How does a small protein grip a surface where oily and charged side chains lie side by side? It has to cover the oily ones without stranding polar groups away from water. That is the problem posed by FliS, the flagellar secretion chaperone of Bacillus subtilis, whose mostly helical site here meets a 75-residue, three-helix minibinder.

Target sequence: MAIQNPYTAYQQNSVNTATPGELTLMLYNGCLKFIRLAAQAIENDDMERKNENLIKAQNIIQELNFTLNRNIELSASMGAMYDYMYRRLVQANIKNDTGMLAEVEGYVTDFRDAWKQAIQSERKDRHGSGGIA

Starting binder: DDDDDSAYDPDNESSEAAIARWDEILDKLRGPDAGTPEGKRVKRKLEQGQEMQQREVEESPAGRRIRRMERRALQ

This is the structural model for those sequences.
């Protein structure tokens, strides 16, 4: 426990010290968290917490969409999916529809899974001299 | 593993602490901190991560899965 600041190691520095891949993964996980909290809020009839959490999930989706590199062909498909997810979250919020939330949760999970592949490749690149036996 | 569910557990962690973490990121990406040097650093880091993800998955099974996902969602 003793290093300089264990809170800095896993709480305060997660944004500042995260690699690009880790930051993107943090956003996918945050989006999933907010969607799940919104679904719980609907079950608890807590419309205020539902709205707060869904707005945050929507904000994450927008930032992911806005930061896509449009020079890469896959961005068109990713952007279309982010736009759809955003619109579905808006509808789910209006209708209190946890089925729509589950649908979007599934898509975000699939993107996170695809991203884990990219993180694994990124570690190989950063580890380039070390990844070879 | 720790990237999937283990890294985040709303039952064992204060929702306010978790929300504050994501709020901090969003403030630096689009909120009042976005124009600061720190906000621009976070934004550039996210852009790098997005580019790396897009490059790595573009011709992989994951990229094909994303394209199929789009077709199913938008049909």
């Amino acid at each position: 426990m003793a290093i300089q600041n264990p809170y800095t190691a896993y709480q305060q520095n997660s944004v500042n010290t995260a690699t690009p891949g880790e930051l993107t993964l943090m956003l996918y996980n945050g989006c999933l968290k907010f969607i799940r909290l919104a679904a719980q809020a609907i079950e608890n009839d807590d419309m205020e917490r539902k709205n707060e959490n869904l707005i945050k999930a929507q904000n994450i989706i927008q930032e992911l969409n806005f930061t896509l590199n449009r020079n890469i062909e896959l961005s068109a498909s990713m952007g279309a999916m982010y736009d759809y997810m955003y619109r579905r979250l808006v509808q789910a919020n209006i209708k209190n529809d946890t089925g729509m939330l589950a649908e979007v949760e599934g898509y975000v999970t699939d993107f996170r899974d695809a991203w884990k592949q990219a993180i694994q490749s990124e570690r190989k690149d950063r580890h380039g001299s070390g990844g070879i036996a | 593993d720790d990237d999937d569910d283990s890294a985040y557990d709303p039952d064992n962690e204060s929702s306010e602490a978790a929300i504050a973490r994501w709020d901090e990121i969003l403030d630096k990406l689009r909120g009042p901190d976005a124009g600061t040097p720190e906000g621009k650093r976070v934004k550039r880091k996210l852009e790098q991560g997005q580019e790396m993800q897009q490059r790595e998955v573009e011709e992989s099974p994951a990229g094909r899965r994303i394209r199929r996902m789009e077709r199913r969602a938008l049909q």

All structures and binding effects here are computed, and confirming them would take experiments. Each mutant is built on and compared with the baseline, the best design so far. Substituted residues belong to the binder, and the partners they touch belong to FliS.

## Mutant 1: E56L

Problem: Glu56 in helix 2 touches FliS Ala118 and hydrogen-bonds to Ser121, close to Asp125. What happens to binding with E56L?

Solution: Predicted binding improves slightly, and E56L joins the baseline. Leucine rests against FliS Trp115 and Glu122. Covering an aromatic ring and removing repulsion from Asp125 probably outweigh the lost hydrogen bond.

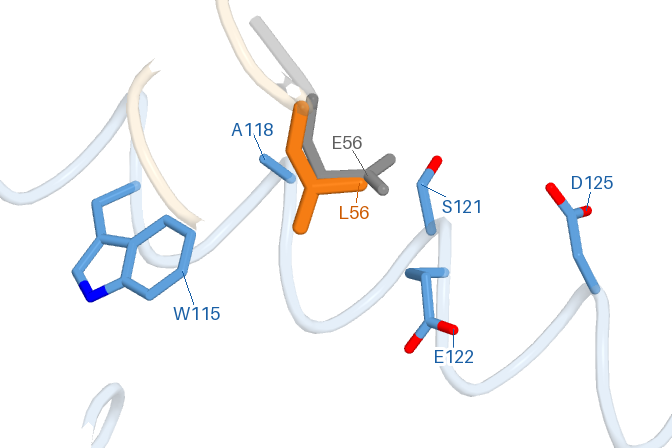
E56L near Trp115, Glu122 and Asp125, with the old side chain gray, the new one orange and FliS residues blue. In every panel, a dashed line is a polar contact in that particular model; the text goes by what most predictions agree on, which may be fewer bonds.

## Mutant 2: L46T

Problem: Leu46 in helix 2 lies against FliS Leu27 and Thr67. Is binding worse or better with L46T?

Solution: Slightly worse, by prediction. Threonine keeps Thr67 but loses Leu27, suggesting it is too short to fill this spot.

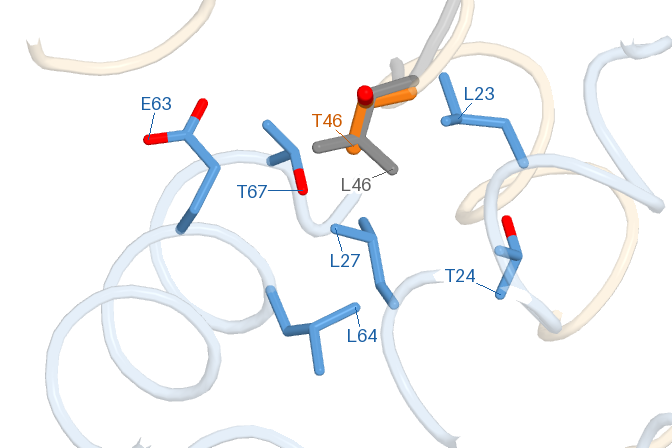
L46T near FliS Leu27 and Thr67.

## Mutant 3: A73P

Problem: Ala73 in helix 3 touches FliS Met81 and Tyr84. How would A73P fare against the baseline?

Solution: It is expected to do worse. Proline touches the same pair, so the cause may lie in the backbone, where it cannot donate a helical hydrogen bond.

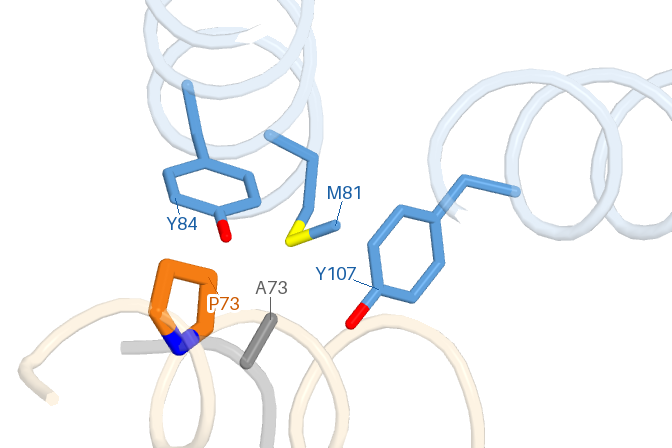
A73P beside FliS Met81 and Tyr84.

## Mutant 4: E13W+I19M+Q53Y

Problem: Loop residue Glu13 grazes FliS Lys33, Ile19 in helix 1 touches Phe34 and Leu37, and Gln53 in helix 2 meets Trp115 and hydrogen-bonds to Tyr28. What happens with E13W+I19M+Q53Y?

Solution: Predicted binding stays level. Tryptophan contacts Lys33 and Leu37, and methionine keeps isoleucine's partners. Tyrosine adds Met78 and moves the hydrogen bond to the Phe111 backbone. Individual gains and losses could be cancelling.

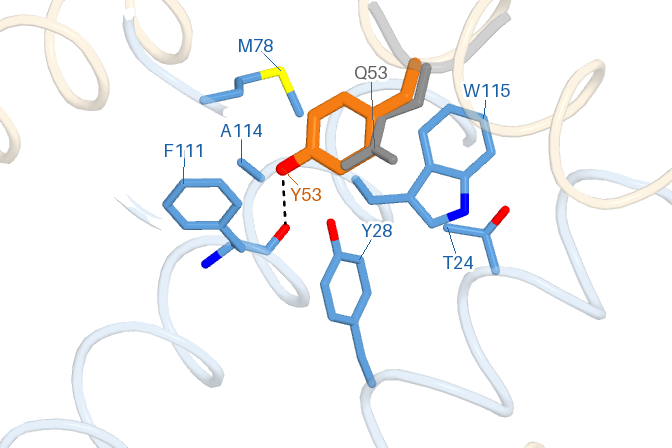
Q53Y among FliS Tyr28, Met78, Phe111 and Trp115.

## Mutant 5: W22A

Problem: Trp22 in helix 1 covers FliS Asn29, Gly30, Lys33 and Phe34, and hydrogen-bonds to the Met26 backbone. Is binding worse or better with W22A?

Solution: Better, as modelled, and W22A is carried forward. Alanine retains only Phe34, but binder Tyr8 now settles onto FliS Glu22, Leu25 and Met26. The bulky ring may have kept its surroundings from fitting well.

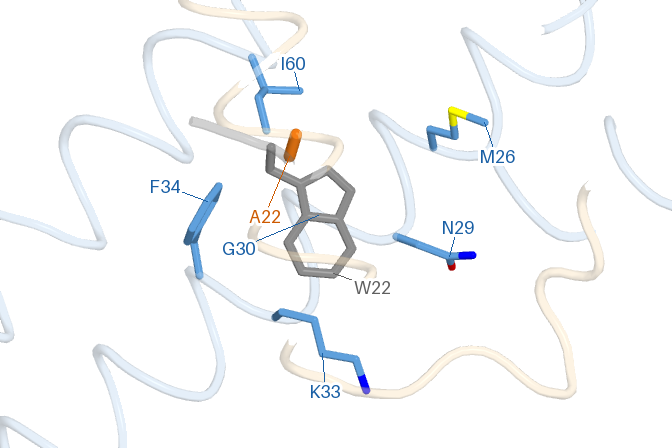
W22A facing FliS Met26, Gly30 and Phe34.

## Mutant 6: R21Y

Problem: Arg21 in helix 1 leans on FliS Val15 and Met26. How would R21Y compare with the baseline?

Solution: The prediction puts them on par. Tyrosine keeps both partners and hydrogen-bonds to the Gln12 and Asn13 backbone, perhaps merely replacing bonds to water.

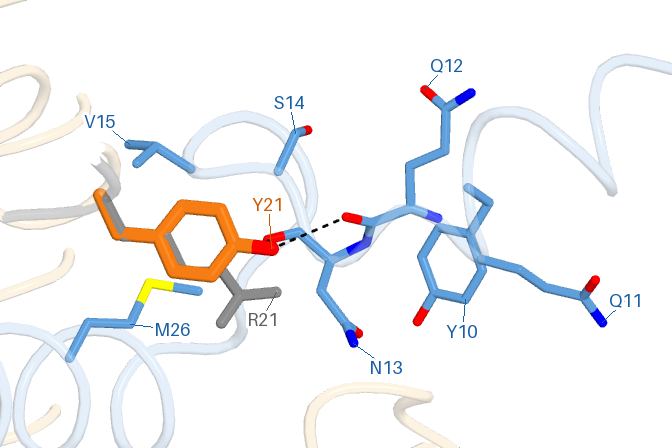
R21Y near FliS Gln12, Asn13, Val15 and Met26.

## Mutant 7: D23N

Problem: Asp23 in helix 1 forms a salt bridge with FliS Lys56. What does D23N do to binding?

Solution: Computed binding holds steady. Asparagine hydrogen-bonds to the same lysine, so a neutral partner seems sufficient.

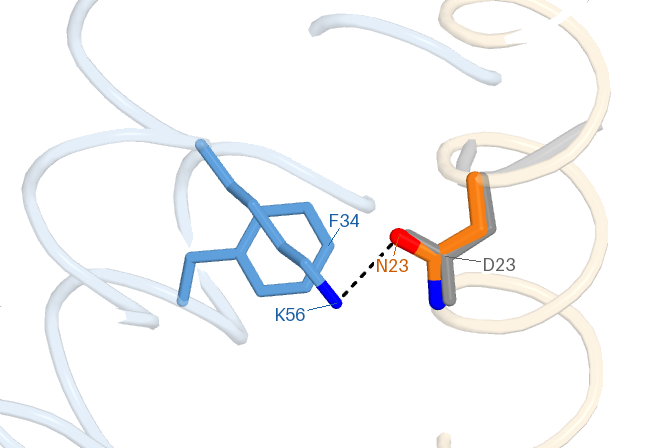
D23N beside FliS Phe34 and Lys56.

## Mutant 8: A18E+L29N+K43R

Problem: In helix 1, Ala18 touches FliS Lys33 and Leu29 touches Glu63, while Lys43 in helix 2 meets Thr67. Is A18E+L29N+K43R worse or better?

Solution: Worse, by prediction. Glutamate keeps Lys33 and bonds through its backbone to Tyr10, asparagine hydrogen-bonds to Glu63, and arginine only brushes Glu63 and Phe66. Lost packing may be responsible, though no single substitution can be blamed.

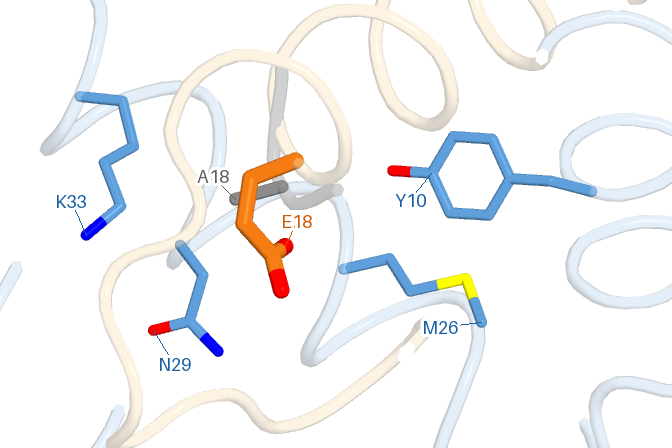
A18E near FliS Tyr10 and Lys33.

## Mutant 9: P10A+M52N+V57A

Problem: Loop residue Pro10 skims FliS Leu25, Asn29 and Lys116. In helix 2, Met52 touches Trp115 and Val57 touches Leu74. How would P10A+M52N+V57A fare?

Solution: It is expected to match the baseline. Asparagine still meets Trp115 and both alanines make only glancing contacts, hinting that the original side chains contribute little.

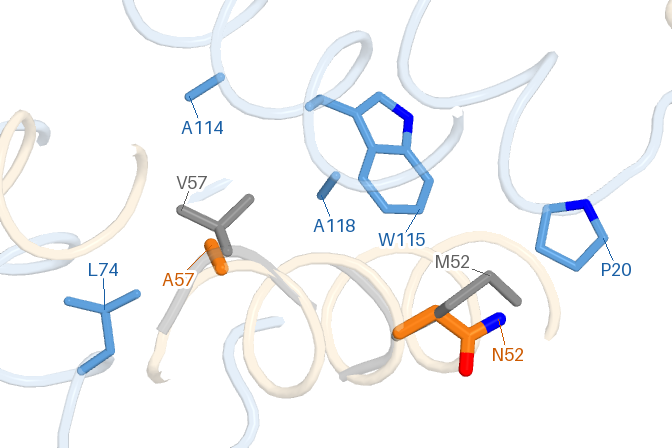
M52N+V57A near FliS Leu74, Trp115 and Ala118.

## Mutant 10: M69Y

Problem: Met69 in helix 3 nestles among FliS Met81, Tyr107, Asp110 and Phe111. What happens with M69Y?

Solution: Modelled binding stays level. Tyrosine gains a hydrogen bond to Asp110 and loses Phe111, plausibly an even trade.

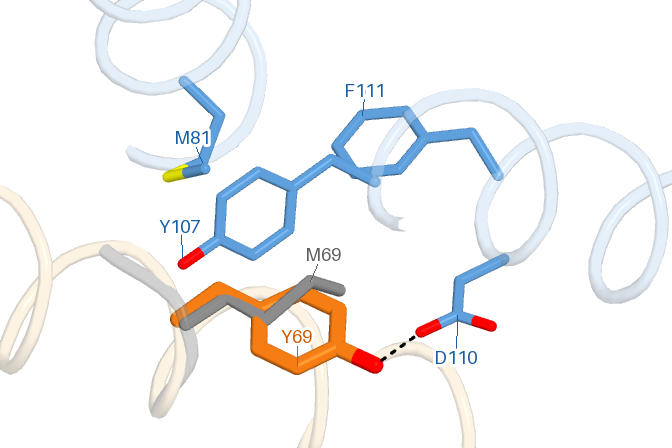
M69Y among FliS Met81, Tyr107, Asp110 and Phe111.

## Mutant 11: R21S

Problem: The baseline still has Arg21 against FliS Val15 and Met26. Is binding worse or better with R21S?

Solution: Neither; the prediction is essentially unchanged. Serine keeps Met26, loses Val15 and hydrogen-bonds to Asn13. With tyrosine also tolerated, size seems unimportant here.

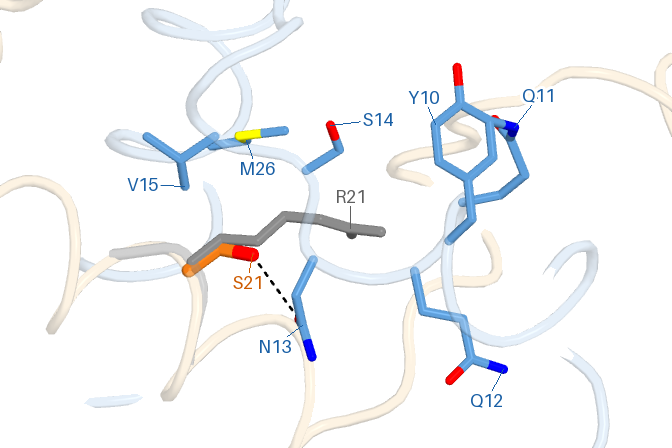
R21S near FliS Asn13, Val15 and Met26.

## Mutant 12: Q53R

Problem: Gln53 hydrogen-bonds to FliS Tyr28 and rests on Trp115. Were the binder to carry Q53R, how would it fare?

Solution: Predicted binding is worse, although arginine keeps both partners and adds a hydrogen bond to Tyr82. Burying a charge among aromatic rings probably costs more than that bond repays.

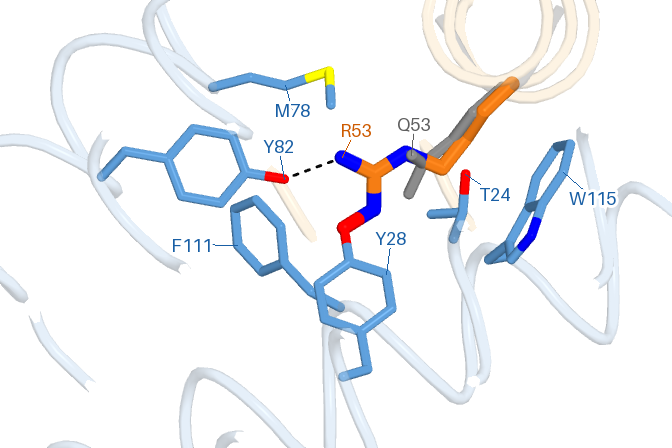
Q53R among FliS Tyr28, Tyr82 and Trp115.

## Mutant 13: D5R

Problem: Asp5, in the opening loop, has no lasting contact with FliS. What happens to binding with D5R?

Solution: It is expected to stay level. Arginine reaches FliS Glu22 and Ile119 but also approaches Arg123, whose like charge may offset any gain.

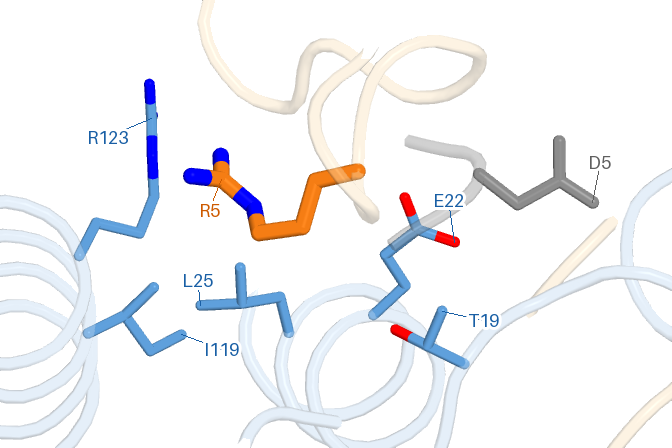
D5R near FliS Glu22, Ile119 and Arg123, with the old binder overlaid on the new pose.

## Mutant 14: Q53M

Problem: Gln53 offers a polar amide to FliS Tyr28, beside Trp115. Is binding worse or better with Q53M?

Solution: Neither, as computed. Methionine gives up the hydrogen bond and fits against Tyr28, Met78 and Trp115. Alongside the tyrosine and arginine results, this suggests a pocket that accepts varied side chains if they are neutral.

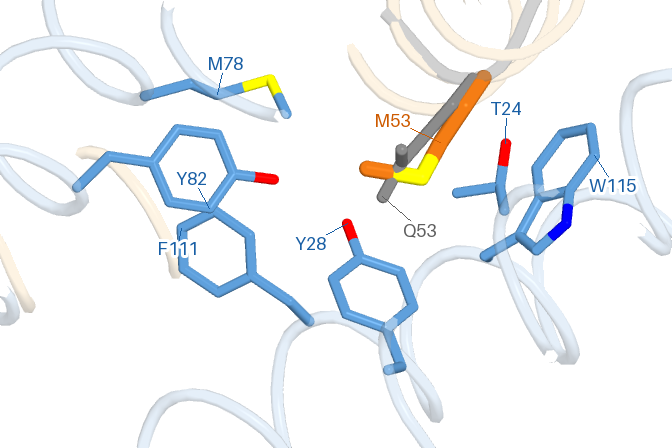
Q53M among FliS Tyr28, Met78 and Trp115.

## Mutant 15: R67I

Problem: Arg67 in helix 3 lies on FliS Leu74. How would R67I fare against the baseline?

Solution: About equally, by prediction. Isoleucine also touches Leu74, so this contact appears to need only hydrocarbon, which both residues supply.

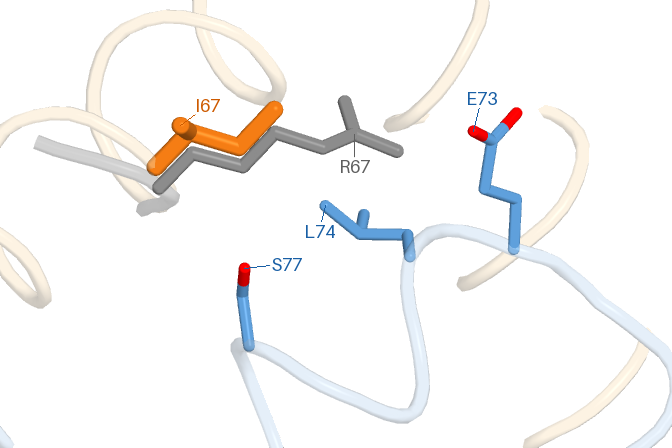
R67I beside FliS Glu73, Leu74 and Ser77.

## Mutant 16: P10Q+S15W+A22M

Problem: Pro10 lightly brushes FliS Leu25, Asn29 and Lys116. In helix 1, Ser15 touches Lys33 and Ala22 touches Phe34. What happens with P10Q+S15W+A22M?

Solution: Predicted binding deteriorates. Glutamine meets Asn29, tryptophan meets Leu37, and methionine adds Leu27, Gly30 and Ile60, while binder Tyr8 loses FliS Glu22 and Met26. Renewed crowding at position 22 would fit the W22A result, but the other substitutions may share responsibility.

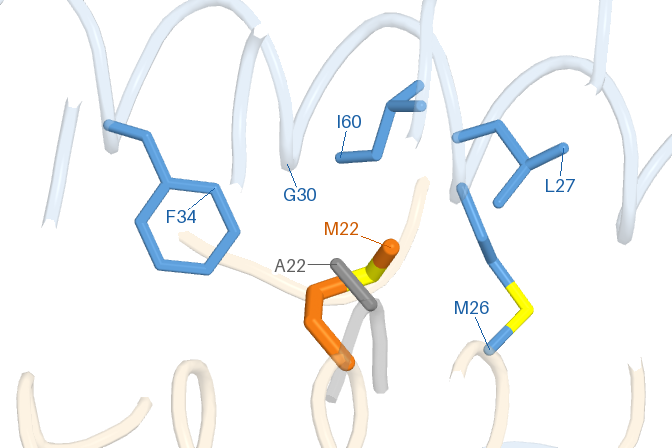
A22M facing FliS Leu27, Gly30, Phe34 and Ile60.

## Mutant 17: E24Y+V57L+E70A

Problem: Glu24 in helix 1 touches FliS Gln12 and Val15, and Val57 touches Leu74. Glu70 in helix 3 hydrogen-bonds to Ser77 and contacts Ala80 and Met81. Is E24Y+V57L+E70A worse or better?

Solution: Slightly better, as modelled, so all three are kept. Tyrosine adds a hydrogen bond to Asn16, leucine shifts to Ala114, and alanine retains Ser77 and Met81. Removing charges beside nonpolar residues may help, but the effects cannot be separated.

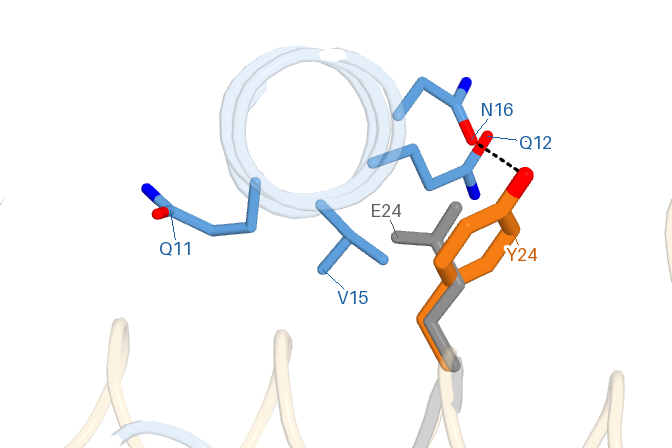
E24Y near FliS Gln12, Val15 and Asn16.

## What FliS wants from a binder

The best design carries W22A+E24Y+E56L+V57L+E70A. It is predicted to bind far better than the start, with a confidently modelled interface.

Final sequence: DDDDDSAYDPDNESSEAAIARADYILDKLRGPDAGTPEGKRVKRKLEQGQEMQQRLLEESPAGRRIRRMARRALQ

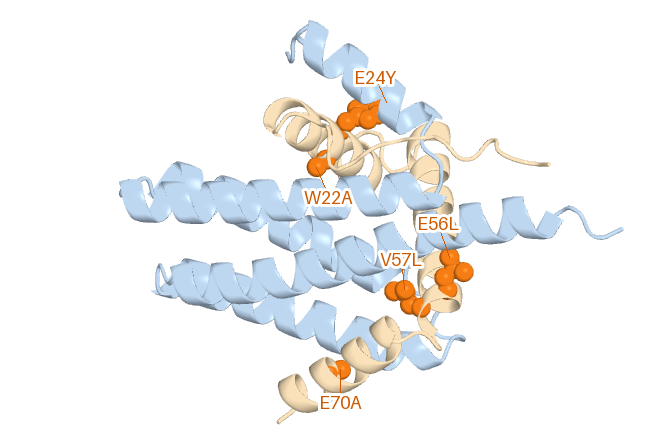
The final complex, with FliS pale blue, the binder pale orange and side chains that differ from the start as orange spheres.

The predictions favor nonpolar contacts across all three binder helices. In helix 1, Ile19, Ile25 and Leu26 cover FliS Phe34, Leu23 and Ile60, respectively. In helix 2, leucine does slightly better than the polar alternative at both 46, against FliS Leu27, and 56, against Trp115. In helix 3, Ile66 and Met69 cover FliS Met78 and Met81. Binder Arg30, Lys45, Gln50 and Gln54 add hydrogen bonds, though these residues, like Ile25, Leu26 and Ile66, go untested.

The predictions also favor a small residue at binder position 22, opposite FliS Gly30, and a neutral one at 53. Binder positions 5, 21, 23, 67 and 69 tolerate the replacements tried, and extra hydrogen bonds alone promise little. On this computed evidence, avoid bulk at 22, a short polar side chain at 46, positive charge at 53 and proline at 73.